The target is the large ribosomal subunit protein uL5 from Sulfolobus acidocaldarius.

Target sequence: MSMQEAKKENVMRRVVLDKVTVNIGVGESGERLQKAYQLVQELTGVKPVYTKGRKSIREFGVRKGAPIGVKATLRRQAAVEFLKKVLPAVNFRLKQSSFDNYGNVSFGIAEHVLIPGTRYDPEIGIFGMDVAITLVRPGYRTMKRKRKKASIPRRHRVTKEEAINFMKENFNVTILEG

Starting binder sequence: SLSEEELRRLAEKFEELFENMKELYEKYKRELEEYSPEEAERRGLREWYEYYKEYFDSYKSKYEEVLEMLQQ

In silico complex, binder last:
Amino acid sequence: MSMQEAKKENVMRRVVLDKVTVNIGVGESGERLQKAYQLVQELTGVKPVYTKGRKSIREFGVRKGAPIGVKATLRRQAAVEFLKKVLPAVNFRLKQSSFDNYGNVSFGIAEHVLIPGTRYDPEIGIFGMDVAITLVRPGYRTMKRKRKKASIPRRHRVTKEEAINFMKENFNVTILEG
Amino acid sequence: SLSEEELRRLAEKFEELFENMKELYEKYKRELEEYSPEEAERRGLREWYEYYKEYFDSYKSKYEEVLEMLQQ
């Protein structure tokens, strides 16, 4: 590969962290859901939102899309700090299957008490959570676009290999088969 | 409250976690001794060492708390 081609690839191929999303699916509304909300707010430092079930287990009349989960989205430095806090809970090990071909990485934490700095509180109980990481290339933003579908959609996808390398290099992650 | 079985499971998990943190901070401690101060700073070796050492201490403390609960 020539030096000019390597330089152009370097500028156009940088992978960056876009966001981290935390989700707790409680499966019911009420006090337990409110405890999950409190937990996510304490863990992330941001105000979470409630999520509803995609479909009712017991449908009857009007849908019962009552809130059954909690979600928070972290960006920029807050996302980095959160990942550093929670990756110890999975021993910095992610399965290869946790990575897709579009820059998404996901893993679960079976019990929140595994996160450093947390304490078991019998009144709150124990929650599991899902963590989703979105990686992107920022070069798409620097291009001007014409009015109304002026440009072909960019192929900004972060490949699985690139996402794996990003997590290894920036967070010292080890990749497991599976 | 947690049962004895659940406490033993948590103790095993916390032990696994602090042993893994120990391997990591010892790795960075050795690297701090091997690299020049300039290279260590460029690689962030002290930051990585302190990061893993802090979480080792946290998991070790959680482990000891669970052991105390099991002795009751």

All structures and binding changes are computed rather than measured, reflecting how a structure prediction model judges each variant's interface.

## Design 1: R9E

The mutation R9E, in the binder's first helix, reduces predicted binding. Arginine forms a salt bridge with target E111, whereas glutamate finds no lasting partner, plausibly because the two like charges repel. The starting binder remains the parent sequence.

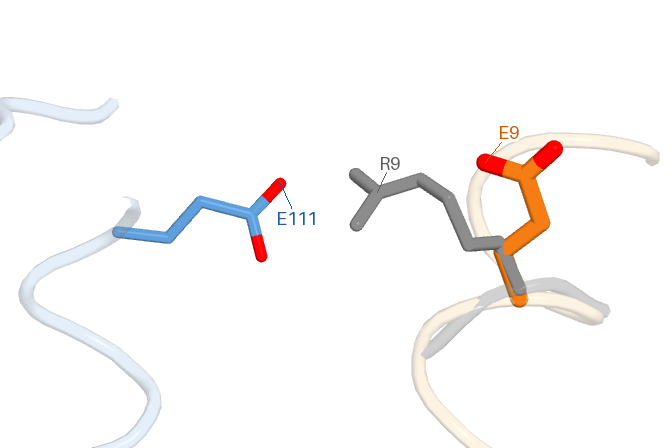
R9E beside target E111, with the old side chain in gray, the new one in orange and target residues in blue. In every panel, a dashed line is a polar contact in that particular model; some don't hold up in repeat predictions, and the text doesn't count them.

## Design 2: L24I

With L24I in helix 1, the modelled interaction gets weaker. Leucine only grazes target F92, and isoleucine makes no consistent contact. Binder Y51 also loses its contact with F92 and its hydrogen bond to the target K84 backbone, so the altered branching may disturb nearby packing. Leucine stays.

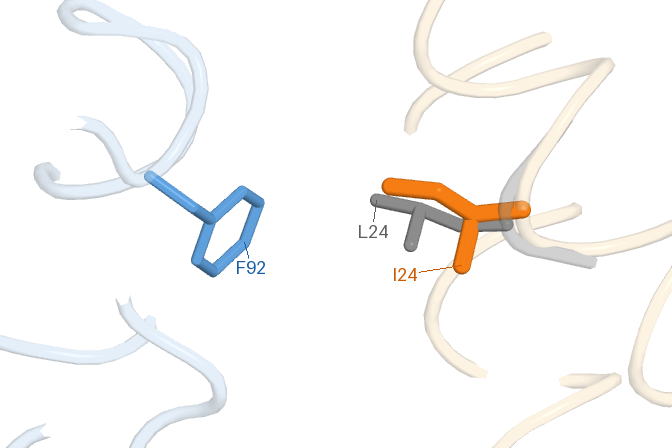
L24I beside target F92.

## Design 3: L10F, N20E and G44N

Together, L10F, N20E and G44N leave predicted binding essentially unchanged. In helix 1, F10 replaces leucine's glancing contacts with packing against target E111, V113, L114 and I126. Binder E20 keeps the hydrogen bond to target N91 and adds a salt bridge to R93, while loop position 44 stays out of contact. The extra contacts bring no evident gain, and the parent sequence stands.

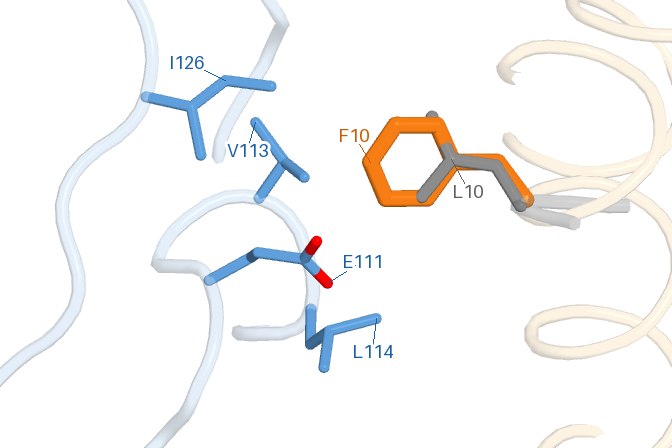
L10F with target E111, V113, L114 and I126.

## Design 4: R9E, Y59N and K62Q

Combining R9E with Y59N and K62Q in helix 3 sharply decreases predicted affinity. The binder can no longer be placed reliably, so its new contacts are unknown. In the parent sequence, Y59 lies against target P88, L114 and P116 and hydrogen-bonds to the target backbone. Losing that ring along with the R9 salt bridge is a plausible cause. The combination is dropped.

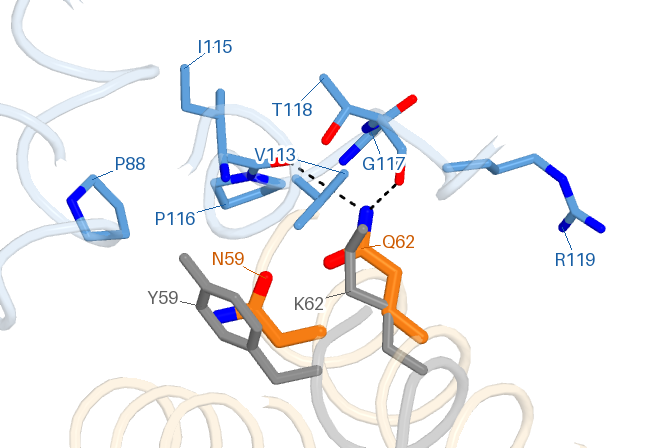
K62Q and Y59N with target P88, V113 and I115 through R119.

## Design 5: K62Q

On its own, K62Q improves predicted binding. Lysine hydrogen-bonds to target T118 and the backbone of V113 and T118. Glutamine keeps these bonds, adds one to the G117 backbone and rests against P116 and G117. A neutral amide, able to both donate and accept hydrogen bonds, seems well suited to this target loop. This design becomes the parent sequence.

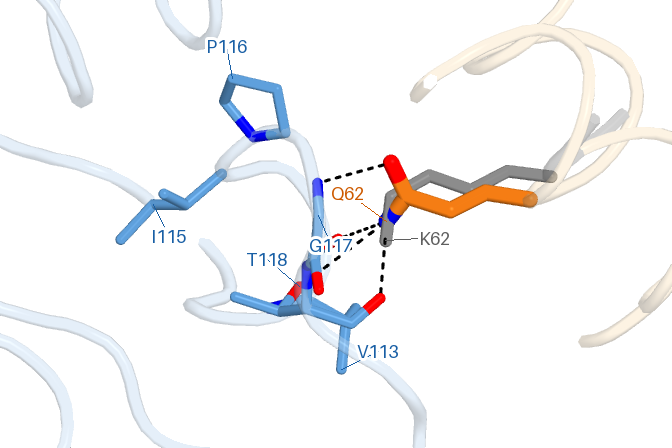
K62Q with target V113 and I115 through T118.

## Design 6: R9G, Y52I and E65Y

The predicted effect of R9G, Y52I and E65Y is roughly neutral. Glycine gives up the salt bridge to target E111. In helix 3, I52 still touches target F92 but lacks tyrosine's hydrogen bond to N172, and Y65 trades a salt bridge with target R119 for packing. New contacts from binder L2, L7 and L10 may offset the losses. None of the mutations is kept.

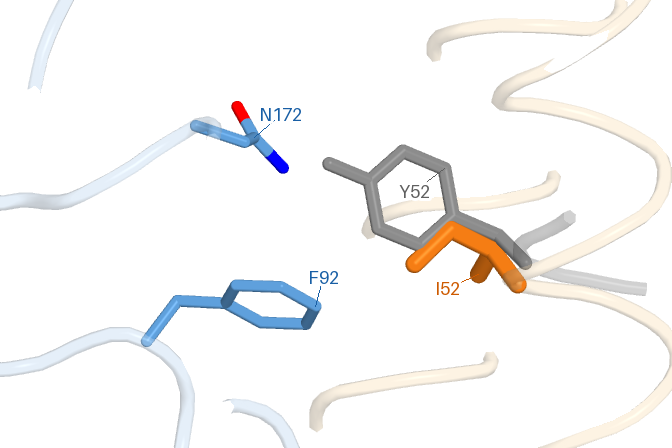
Y52I with target F92 and N172.

## Design 7: L2W

L2W, in the binder's N-terminal loop, comes out far behind in the prediction. Tryptophan retains leucine's packing with target Y120 and I126, adding a hydrogen bond to Y120 and contact with P122. However, binder S58 and Q62 both lose contact with target P116, suggesting that the bulky ring shifts the fit elsewhere. Leucine is retained.

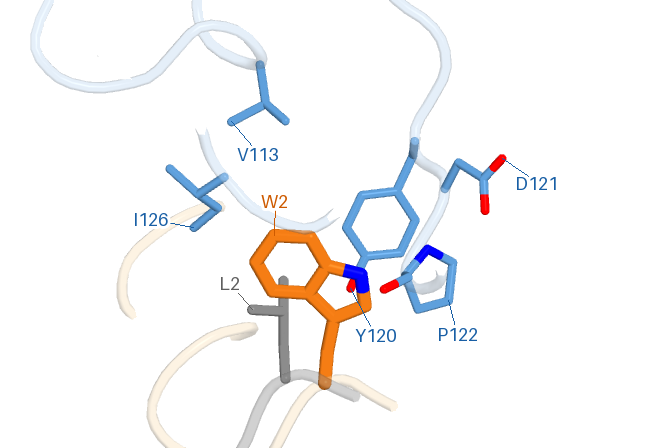
L2W with target Y120, P122 and I126.

## Design 8: F14L, W48L and Y55Q

Predicted affinity increases with F14L, W48L and Y55Q. In helix 1, L14 only brushes target V113 and L114, where phenylalanine packs. In helix 3, L48 gives up tryptophan's contacts with target F171 and N172, and Q55 keeps target P88 but loses K85 and P116. These losses do not explain the result, although new contacts with target Y120 and V113 near the binder's N-terminus may contribute. All three mutations enter the parent sequence.

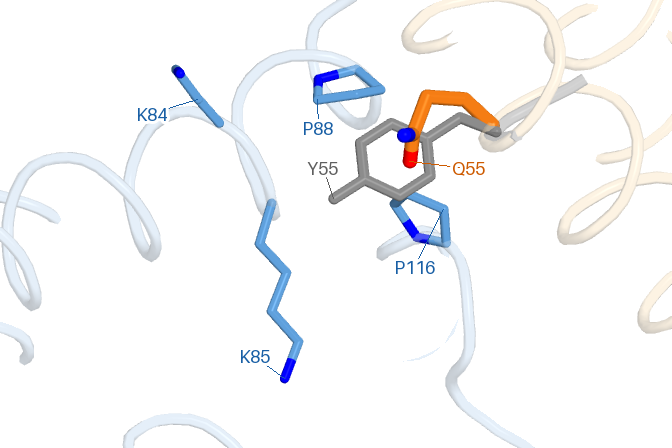
Y55Q with target K84, K85, P88 and P116.

## Design 9: K13N, Y52L and Y59W

K13N, Y52L and Y59W make the modelled interaction much weaker, and no dependable binding arrangement emerges. The mutations remove the charge that pairs K13 with target E111, the Y52 hydroxyl suited to bonding with target N172, and the tyrosine at 59 that bonds to the target backbone. Tryptophan may also be too large there, but the effects cannot be separated. The parent sequence stands.

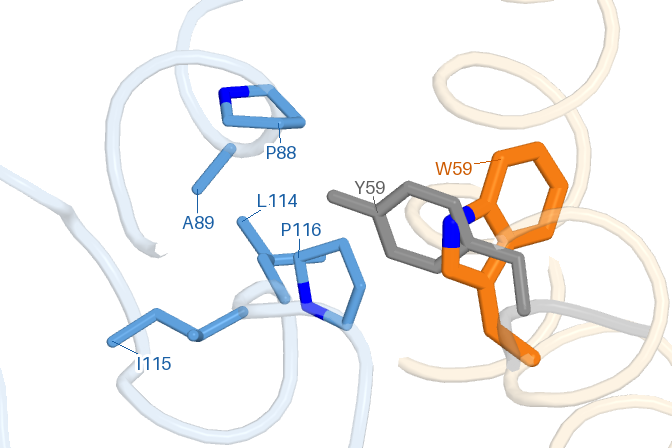
Y59W with target P88, A89 and L114 through P116.

## Design 10: L14Y, L48W and Y59L

The design carrying L14Y, L48W and Y59L comes out ahead in the prediction. Y14 turns marginal contacts into packing against target V113 and L114 and hydrogen-bonds to the V113 backbone. Restored W48 again meets target F171 and N172. L59 retains only target P116, giving up tyrosine's backbone bonds. The two added aromatic side chains may outweigh that loss, though no mutation is tested alone. All three pass into the parent sequence.

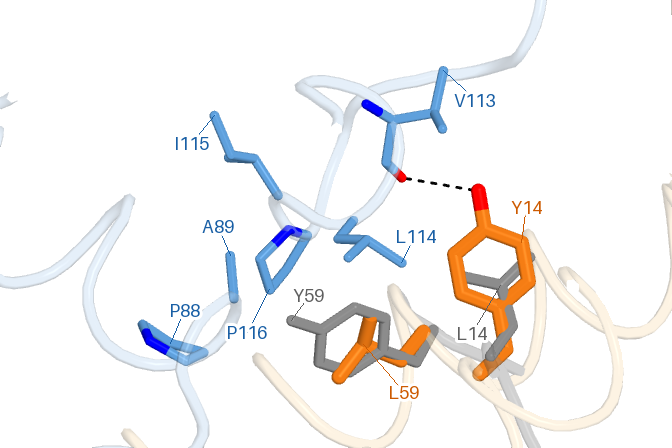
Y59L and L14Y with target P88, A89 and V113 through P116.

## Design 11: K13F, Y51L and E65D

For K13F, Y51L and E65D, the predicted effect is negative. F13 touches target A89 as well as L114, and D65 gains a salt bridge to target R119. In helix 3, L51 still meets target K84 but loses tyrosine's hydrogen bond to that residue's backbone and its contact with target F92. These losses, with that of the binder's R9 salt bridge, may outweigh the gains. The mutations are discarded.

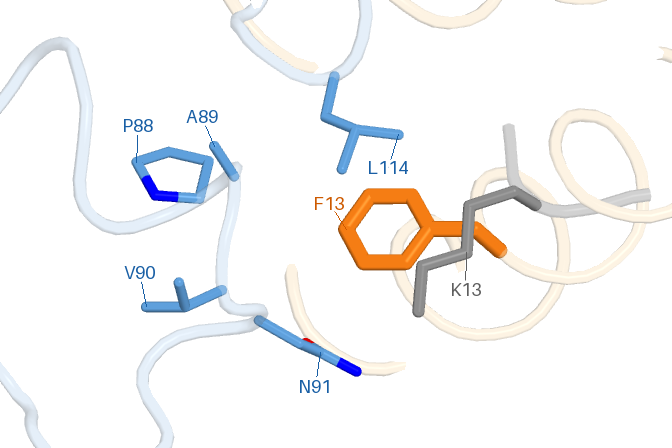
K13F with target P88 through N91 and L114.

## Design 12: S1M, Y51D and S58V

Predicted binding is greatly reduced by S1M, Y51D and S58V. The binder's M1 backbone gains a hydrogen bond to target Y120, and V58 in helix 3 touches target P116 as serine does. D51 scarcely reaches target K84 and loses F92. Exchanging that ring for a short, charged side chain is a likely cost, though it is not isolated here. The parent sequence is retained.

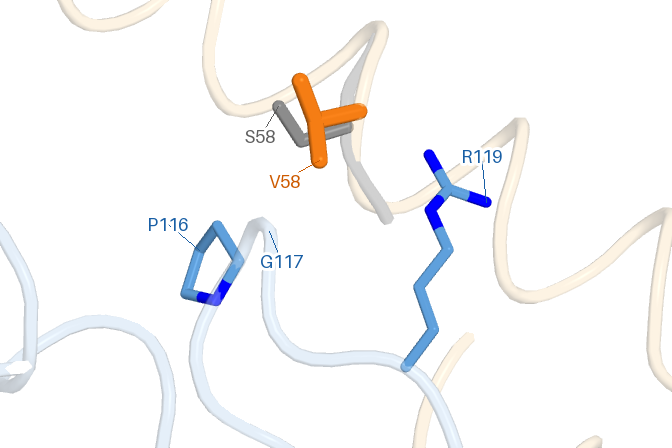
S58V with target P116, G117 and R119.

## Design 13: W48S, Q55L and E65S

W48S, Q55L and E65S, all in helix 3, leave predicted affinity about level. S48 loses target F171 and N172, while L55 adds target P116 to its P88 contact and S65 gains a hydrogen bond to target R119. Gains and losses may cancel, and the mutations are not carried forward.

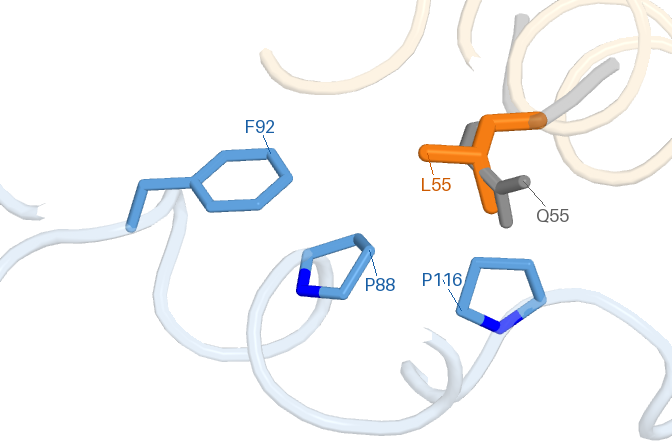
Q55L with target P88, F92 and P116.

## Design 14: L2W

Made in the current parent sequence, L2W weakens the modelled interaction. Both residues hydrogen-bond to target Y120 and lie against Y120 and I126, so the larger ring gains no new partner. Meanwhile, binder L10 loses target V113 and binder L17 loses target L114, again suggesting that bulk here disturbs packing elsewhere. Leucine stays.

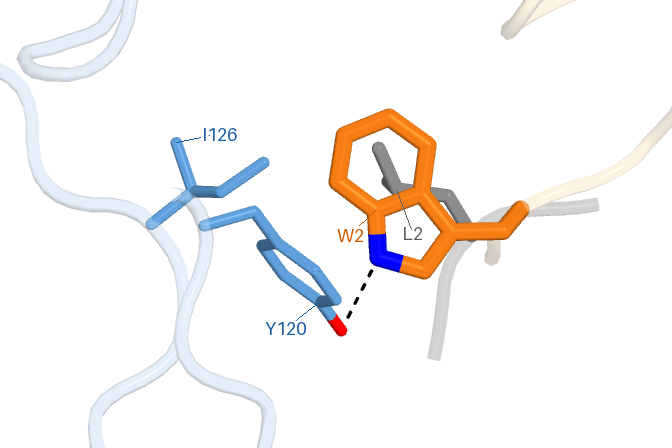
L2W with target Y120 and I126.

## Design 15: Y51A

Y51A decreases predicted affinity. Alanine preserves neither tyrosine's packing against target K84 and F92 nor its hydrogen bond to the K84 backbone. Binder Q55 picks up a bond to that backbone and binder L24 meets F92, apparently without making up the difference. This single mutation supports a role for Y51, which is kept.

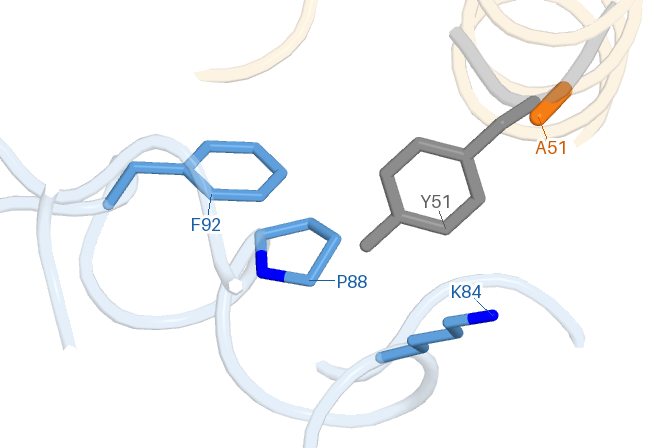
Y51A with target K84, P88 and F92.

## What the predictions favor

Design 10 is the best overall, with a confidently modelled interface and predicted binding far better than at the start. Its net mutations are F14Y, Y55Q, Y59L and K62Q.

Final binder sequence: SLSEEELRRLAEKYEELFENMKELYEKYKRELEEYSPEEAERRGLREWYEYYKEQFDSLKSQYEEVLEMLQQ

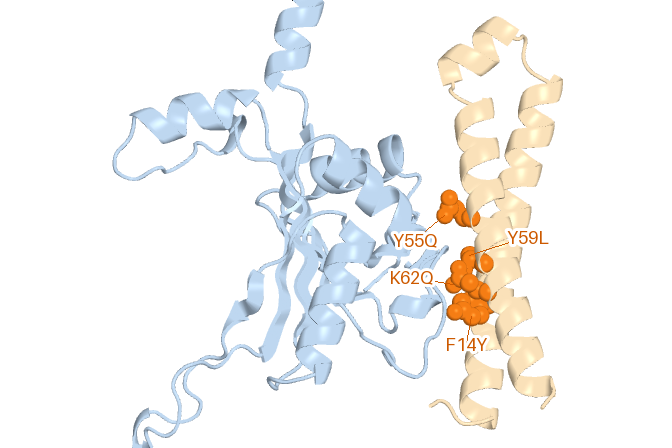
The final complex, with the target in pale blue, the binder in pale orange and side chains that differ from the start as orange spheres.

The predictions favor a binder that combines nonpolar packing with hydrogen bonds to the target backbone. The clearest cases are glutamine at binder position 62, bonding along target V113 to T118, and tyrosine at 51, spanning target K84 and F92. Every design that replaces Y51 falls behind in the prediction.

Binder Y14 against target V113 and L114, Q55 against target P88 and L59 against target P116 are supported only in combination. Binder W48 covers target F171 and N172, and binder R9 pairs with target E111, but either can be lost without a net predicted penalty alongside other mutations. Binder M21 and Y52 cover target F92, while binder N20 hydrogen-bonds to target N91, and Y28 and Y52 to target N172.

The predictions favor leucine over tryptophan at binder position 2 and over isoleucine at 24. They disfavor glutamate at 9 and, less certainly, asparagine or tryptophan at 59. Added bulk is best avoided where its local contacts come at the expense of packing along target V113 to P116.